User: The target is a thioredoxin domain-containing protein from Pentapetalae.

Target sequence: VVVKFSATWCKNCKEIASTYRDLADKHPSLVFLSVDVDEMTEFCTSFDIKATPTFYFLRSGQPMDKLVGANKVDLRRMLATIAELSARM

Starting nanobody, numbered sequentially along the chain: QVQLQESGGGLVQAGGSLRLSCAASGNLDGVLGTGWYRQAPGKERELVAGIAFNGSTNYADSVKGRFTISRDNAKNTVYLQMNSLKPEDTAVYYCAVAEVDPEYNRLTLSYWGQGTQVTVSS

Reply: Every structure and effect on binding described here is computed rather than measured.

User: What does T57E+L109Q do to the binder?

Reply: T57 in CDR2 only grazes target S46, while L109 in CDR3 rests against target F43. Computed binding is essentially unchanged. E57 still grazes S46, and Q109 makes light contact with target T41 and F43, so the leucine's packing seems to contribute little. The starting nanobody remains the parent sequence.

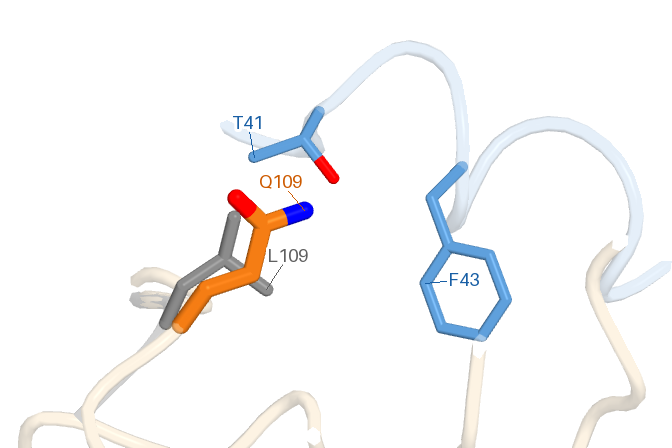
L109Q beside target T41 and F43, with the old side chain in gray, the new one in orange and target residues in blue. Dashes in these pictures mark polar contacts in a single prediction; some don't hold up in repeat predictions, and the text doesn't count them.

User: What about L32I+F53L?

Reply: L32 in CDR1 contacts target V3, F5 and F47, and F53 in CDR2 lies against target F5, F47, Y56, L58 and P63. The modelled interaction gets much weaker, and the design has no reliable pose. This hydrophobic patch may need the aromatic ring, leucine's particular shape, or both. Neither edit is kept.

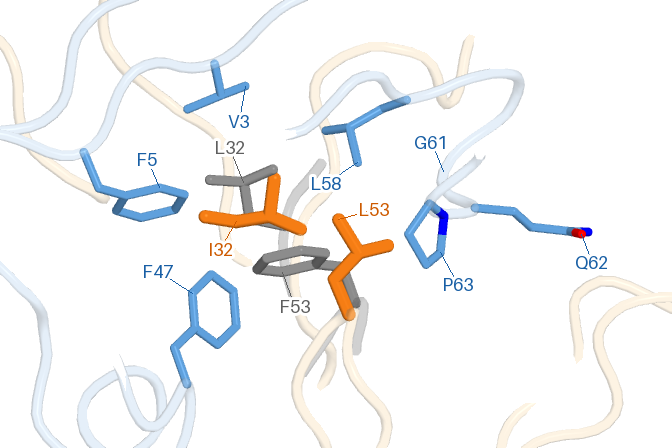
L32I+F53L with target V3, F5, F47, L58 and P63.

User: How does G33D+A52S fare?

Reply: G33 in CDR1 just brushes target F43, and A52 in CDR2 sits against target F47. The pair is computed to be favorable and joins the parent sequence. D33 packs against target F43, C44 and F47, and S52 keeps the F47 contact, although binder L32 loses target V3 and binder L107 loses target M40. Aspartate plausibly fills space that glycine leaves empty, but the serine may contribute too.

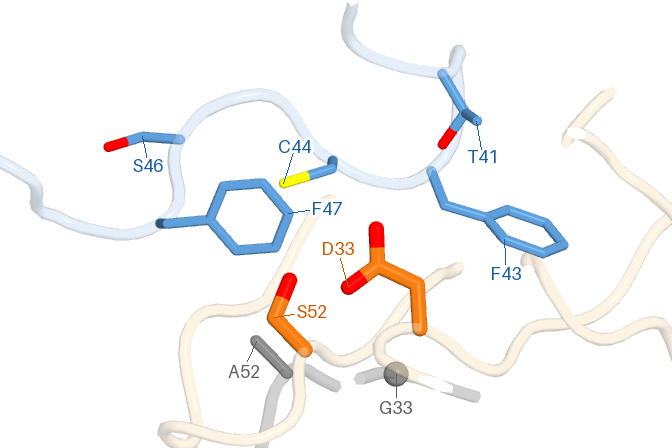
G33D+A52S near target F43, C44 and F47.

User: And V100I+N105Y, both in CDR3?

Reply: V100 contacts target L33 and V35. N105 lies against target S34 and shares a backbone hydrogen bond with target D36. Computed binding goes down sharply, so the parent sequence stays. Both positions keep their contacts, and I100 adds target V3. Elsewhere, binder N54 loses its hydrogen bond to the target F47 backbone, and binder L107 trades target F47 for M40. The cost may lie in these indirect changes.

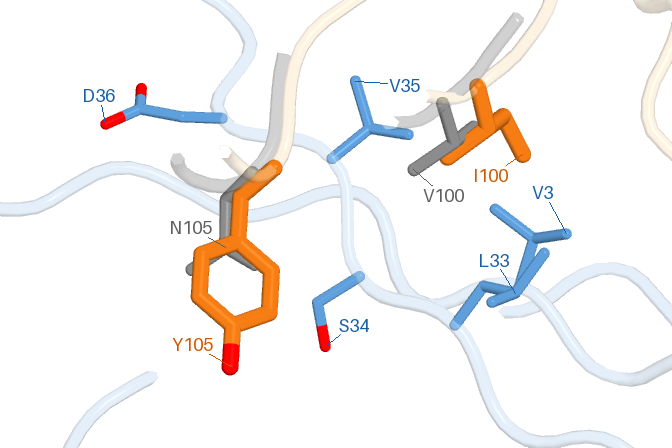
V100I+N105Y with target V3 and L33 through D36.

User: What happens with D33S+S52G?

Reply: Binder D33 touches target F43, C44 and F47, and binder S52 also touches F47. The modelled interaction gets weaker, and the edits are dropped. S33 retains only F47, while G52 merely skims target T45 and F47. The smaller residues probably cover this helical region less well, and contacts gained by binder L32, F53 and S56 do not compensate.

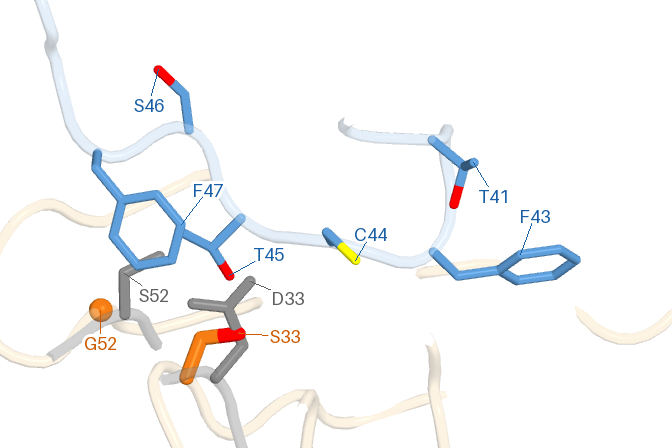
D33S+S52G alongside target F43 through F47.

User: What does G30L do in CDR1?

Reply: G30 has only a faint contact with target L33. With leucine there, computed binding goes up, and this design becomes the parent sequence. L30 packs against target L33, and the pose shifts. The backbone of binder L32 now hydrogen-bonds to target T45, and binder D33 to the backbone of target C44 and T45. Meanwhile, framework Y37 and L47 leave target F43, and binder F53 leaves target F47. The gain could come from the added hydrophobic contact, the new hydrogen bonds, or both.

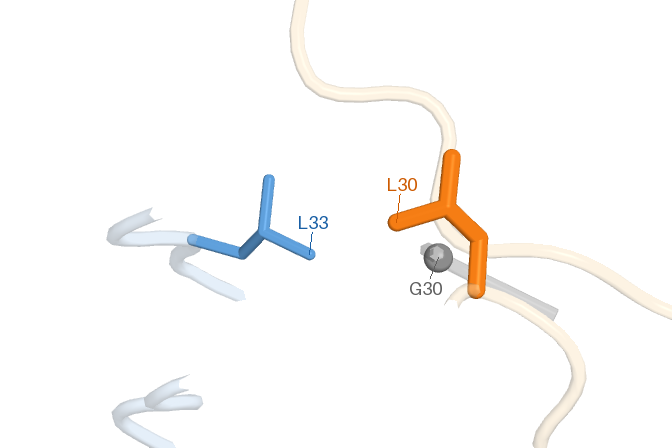
G30L next to target L33.

User: How about D33G+N105S?

Reply: Binder D33 packs against target F43 and C44 and hydrogen-bonds to C44 and T45, while binder N105 meets target S34 and D36. The pair is computed to be strongly unfavorable and is not kept. S105 preserves its contacts, but G33 has no stable partner, the pose moves, and binder L32 loses its bond to target T45. Loss of the aspartate's hydrogen bonds is the likelier cause, though this design does not isolate it.

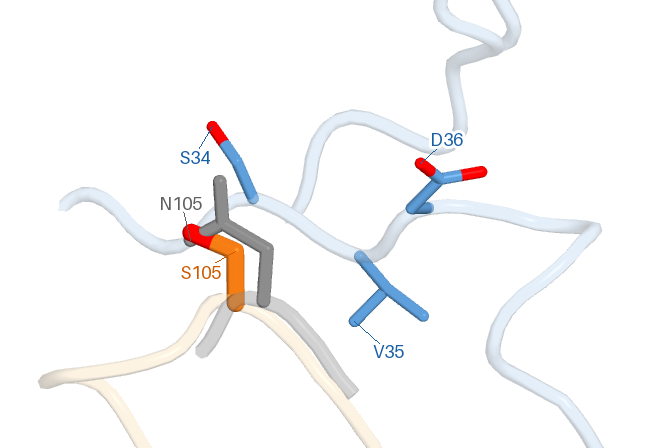
N105S with target S34, V35 and D36.

User: What does N105Y do alone?

Reply: Binder N105 rests on target S34 and pairs its backbone with that of target D36. Computed binding holds about level, and the parent sequence is unchanged. Y105 makes the same contacts, which fits a hydrogen bond that needs no side-chain atoms. Tyrosine is therefore tolerated here, at least in this parent sequence.

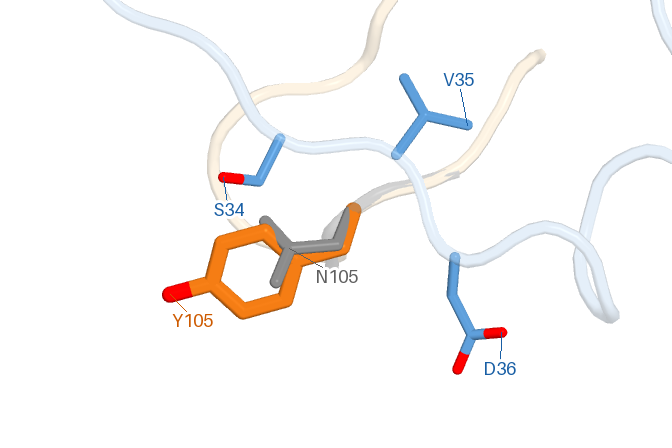
N105Y beside target S34, V35 and D36.

User: And D33Y+T57F?

Reply: Binder D33 engages target F43, C44 and T45, whereas binder T57 only brushes target C44 and F47. The modelled interaction gets far weaker, so both edits are discarded. Y33 lies against target F43, S46 and F47 without the aspartate's hydrogen bonds, and F57 finds no lasting contact. The pose shifts, again breaking the bond from binder L32 to target T45. Aromatic packing appears to be a poor substitute for that polar network.

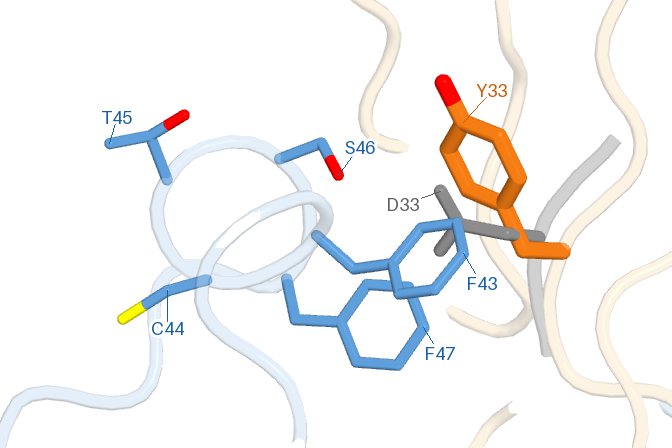
D33Y with target F43 through F47.

User: What is the effect of D29N+F53H?

Reply: D29 in CDR1 touches target V1, and binder F53 sits among target F5, T45, Y56, L58 and P63. Computed binding goes down steeply, and the parent sequence stands. No dependable pose emerges. Histidine may be too polar for this largely hydrophobic patch, but removing the charge at binder position 29 could also matter.

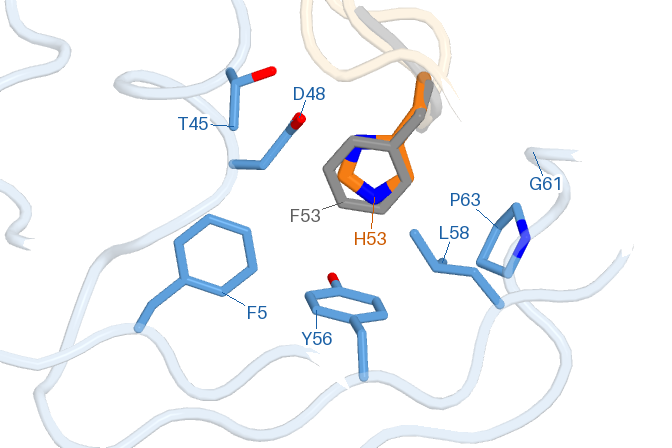
F53H laid onto the parent sequence's pose, with target F5, T45, Y56, L58 and P63.

User: What about D33F+L107F?

Reply: Binder D33 hydrogen-bonds to target C44 and T45, and L107 in CDR3 contacts target M40, F43 and T45. This design is computed to be highly unfavorable and is set aside. Its placement on the target is uncertain. Phenylalanine cannot make the aspartate's side-chain hydrogen bonds, and two new rings might crowd the same stretch of target.

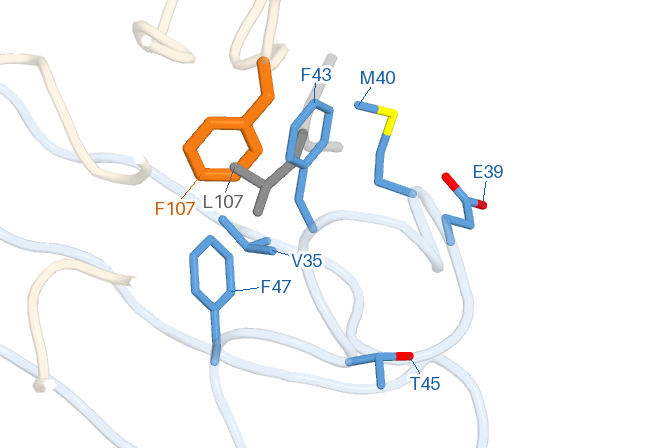
L107F near target M40, F43, T45 and F47.

User: How does N58R+V100N turn out?

Reply: N58 in CDR2 leans on target F47, and binder V100 on target L33 and V35. The modelled interaction gets much weaker, with no trustworthy pose, and neither edit carries forward. A polar amide probably suits those two aliphatic target residues poorly, although the long, charged arginine may share the blame.

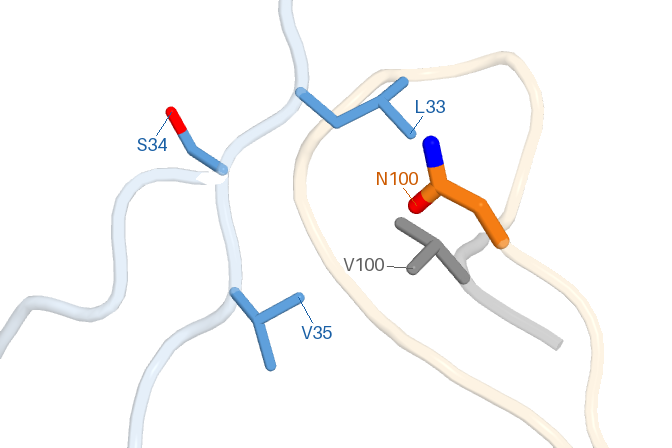
V100N laid onto the parent sequence's pose, with target L33, S34 and V35.

User: What does D29Y do?

Reply: Binder D29 sits against target V1. This single edit is computed to be very unfavorable, so aspartate stays. The design cannot be placed with confidence, leaving no contacts to explain the result. Tyrosine may be too bulky for this spot, or the negative charge may be useful.

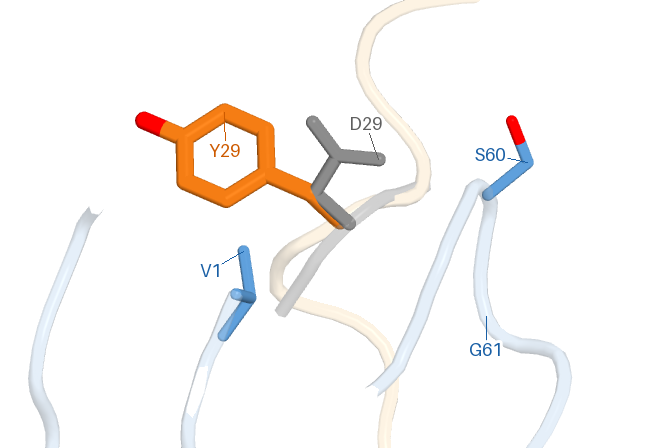
D29Y overlaid on the parent sequence's pose, near target V1, S60 and G61.

User: And L32S+F53Y?

Reply: Binder L32 contacts target F5 and bonds through its backbone to target T45. Binder F53 meets both of these, plus target Y56, L58 and P63. Computed binding goes down by a wide margin, and the edits are dropped. There is no reliable pose to inspect. Serine removes hydrophobic bulk and tyrosine adds a hydroxyl that may not fit, so either could disrupt the patch.

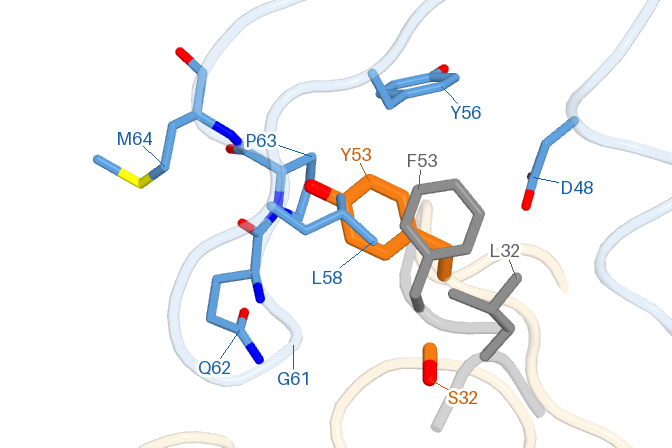
L32S+F53Y overlaid on the parent sequence's pose, with target D48, Y56, L58 and P63.

User: What happens with S52E+L109P?

Reply: Binder S52 lies against target C44 and T45 and hydrogen-bonds to target D48, while binder L109 touches target F43. The modelled interaction gets far weaker, and the parent sequence is retained. The pose is unresolved, but glutamate could be repelled by target D48, and proline could distort the CDR3 backbone.

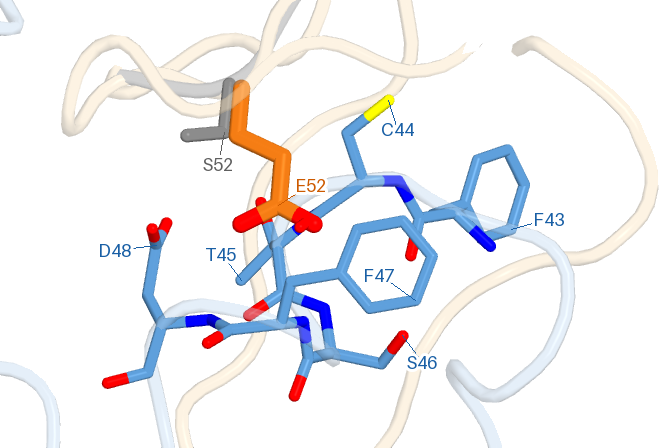
S52E laid onto the parent sequence's pose, with target F43 through D48.

User: How about N58K+V100I?

Reply: Binder N58 contacts target F47, and binder V100 contacts target L33 and V35. Computed binding goes up, making this design the parent sequence. K58 stays against F47, and I100 keeps both partners while reaching target V3. Binder S56 also gains target F47, though binder L30 loses target L33. Isoleucine may fill the hydrophobic surface better, and lysine's methylene chain may suit the aromatic ring. Neither earns sole credit, especially as V100I also appears, with N105Y, in a much weaker design from an earlier parent sequence.

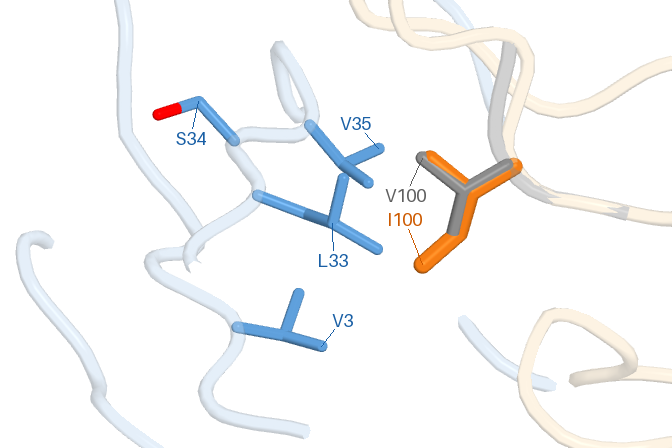
V100I with target V3, L33, S34 and V35.

User: What does N105Q do?

Reply: Binder N105 still lies against target S34, with its backbone bonded to target D36. The edit is computed to be strongly unfavorable and is not adopted. Q105 instead touches target L33 and hydrogen-bonds to the S34 backbone, and the D36 bond is gone. Binder R106, S56 and D29 lose target E39, F47 and V1, respectively, while binder L30 picks up V1. Since the larger tyrosine can be tolerated, size alone is an unlikely cause. The longer amide may draw CDR3 out of register.

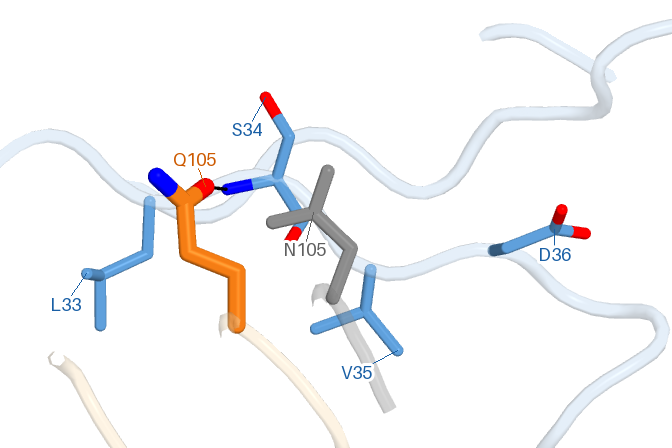
N105Q beside target L33 through D36.

User: Which design is best overall?

Reply: It carries G30L+G33D+A52S+N58K+V100I. Its modelled interaction is far stronger than that of the starting nanobody, and its interface is predicted with confidence.

Its sequence is: QVQLQESGGGLVQAGGSLRLSCAASGNLDLVLDTGWYRQAPGKERELVAGISFNGSTKYADSVKGRFTISRDNAKNTVYLQMNSLKPEDTAVYYCAVAEIDPEYNRLTLSYWGQGTQVTVSS

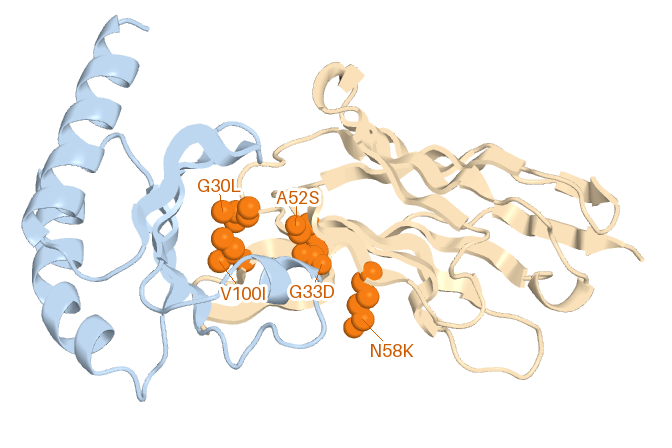
The whole final complex, with the target in pale blue, the binder in pale orange and side chains that differ from the start as orange spheres.

User: What does this target want from a binder?

Reply: The predictions favor hydrophobic side chains over the target's strands: binder L32 on target F5, binder F53 on target Y56, L58 and P63, and binder I100 on target V3, L33 and V35. They also favor leucine over glycine at binder position 30, perhaps for its effect on the pose.

Around the target's helical region, they favor short polar side chains, with binder D33 hydrogen-bonding to target C44 and T45, and binder S52 and S56 to target D48. Nearby, binder K58 covers target F47 and binder L107 covers target M40, F43 and T45. CDR3 adds backbone pairing, from N105 to target D36 and from L107 to target E39.

The predictions argue directly against D29Y and N105Q in the binder. With less certainty, because the evidence comes from paired edits, they also disfavor replacing binder L32, D33 or F53, putting a polar residue at position 100, or placing an acidic one at position 52.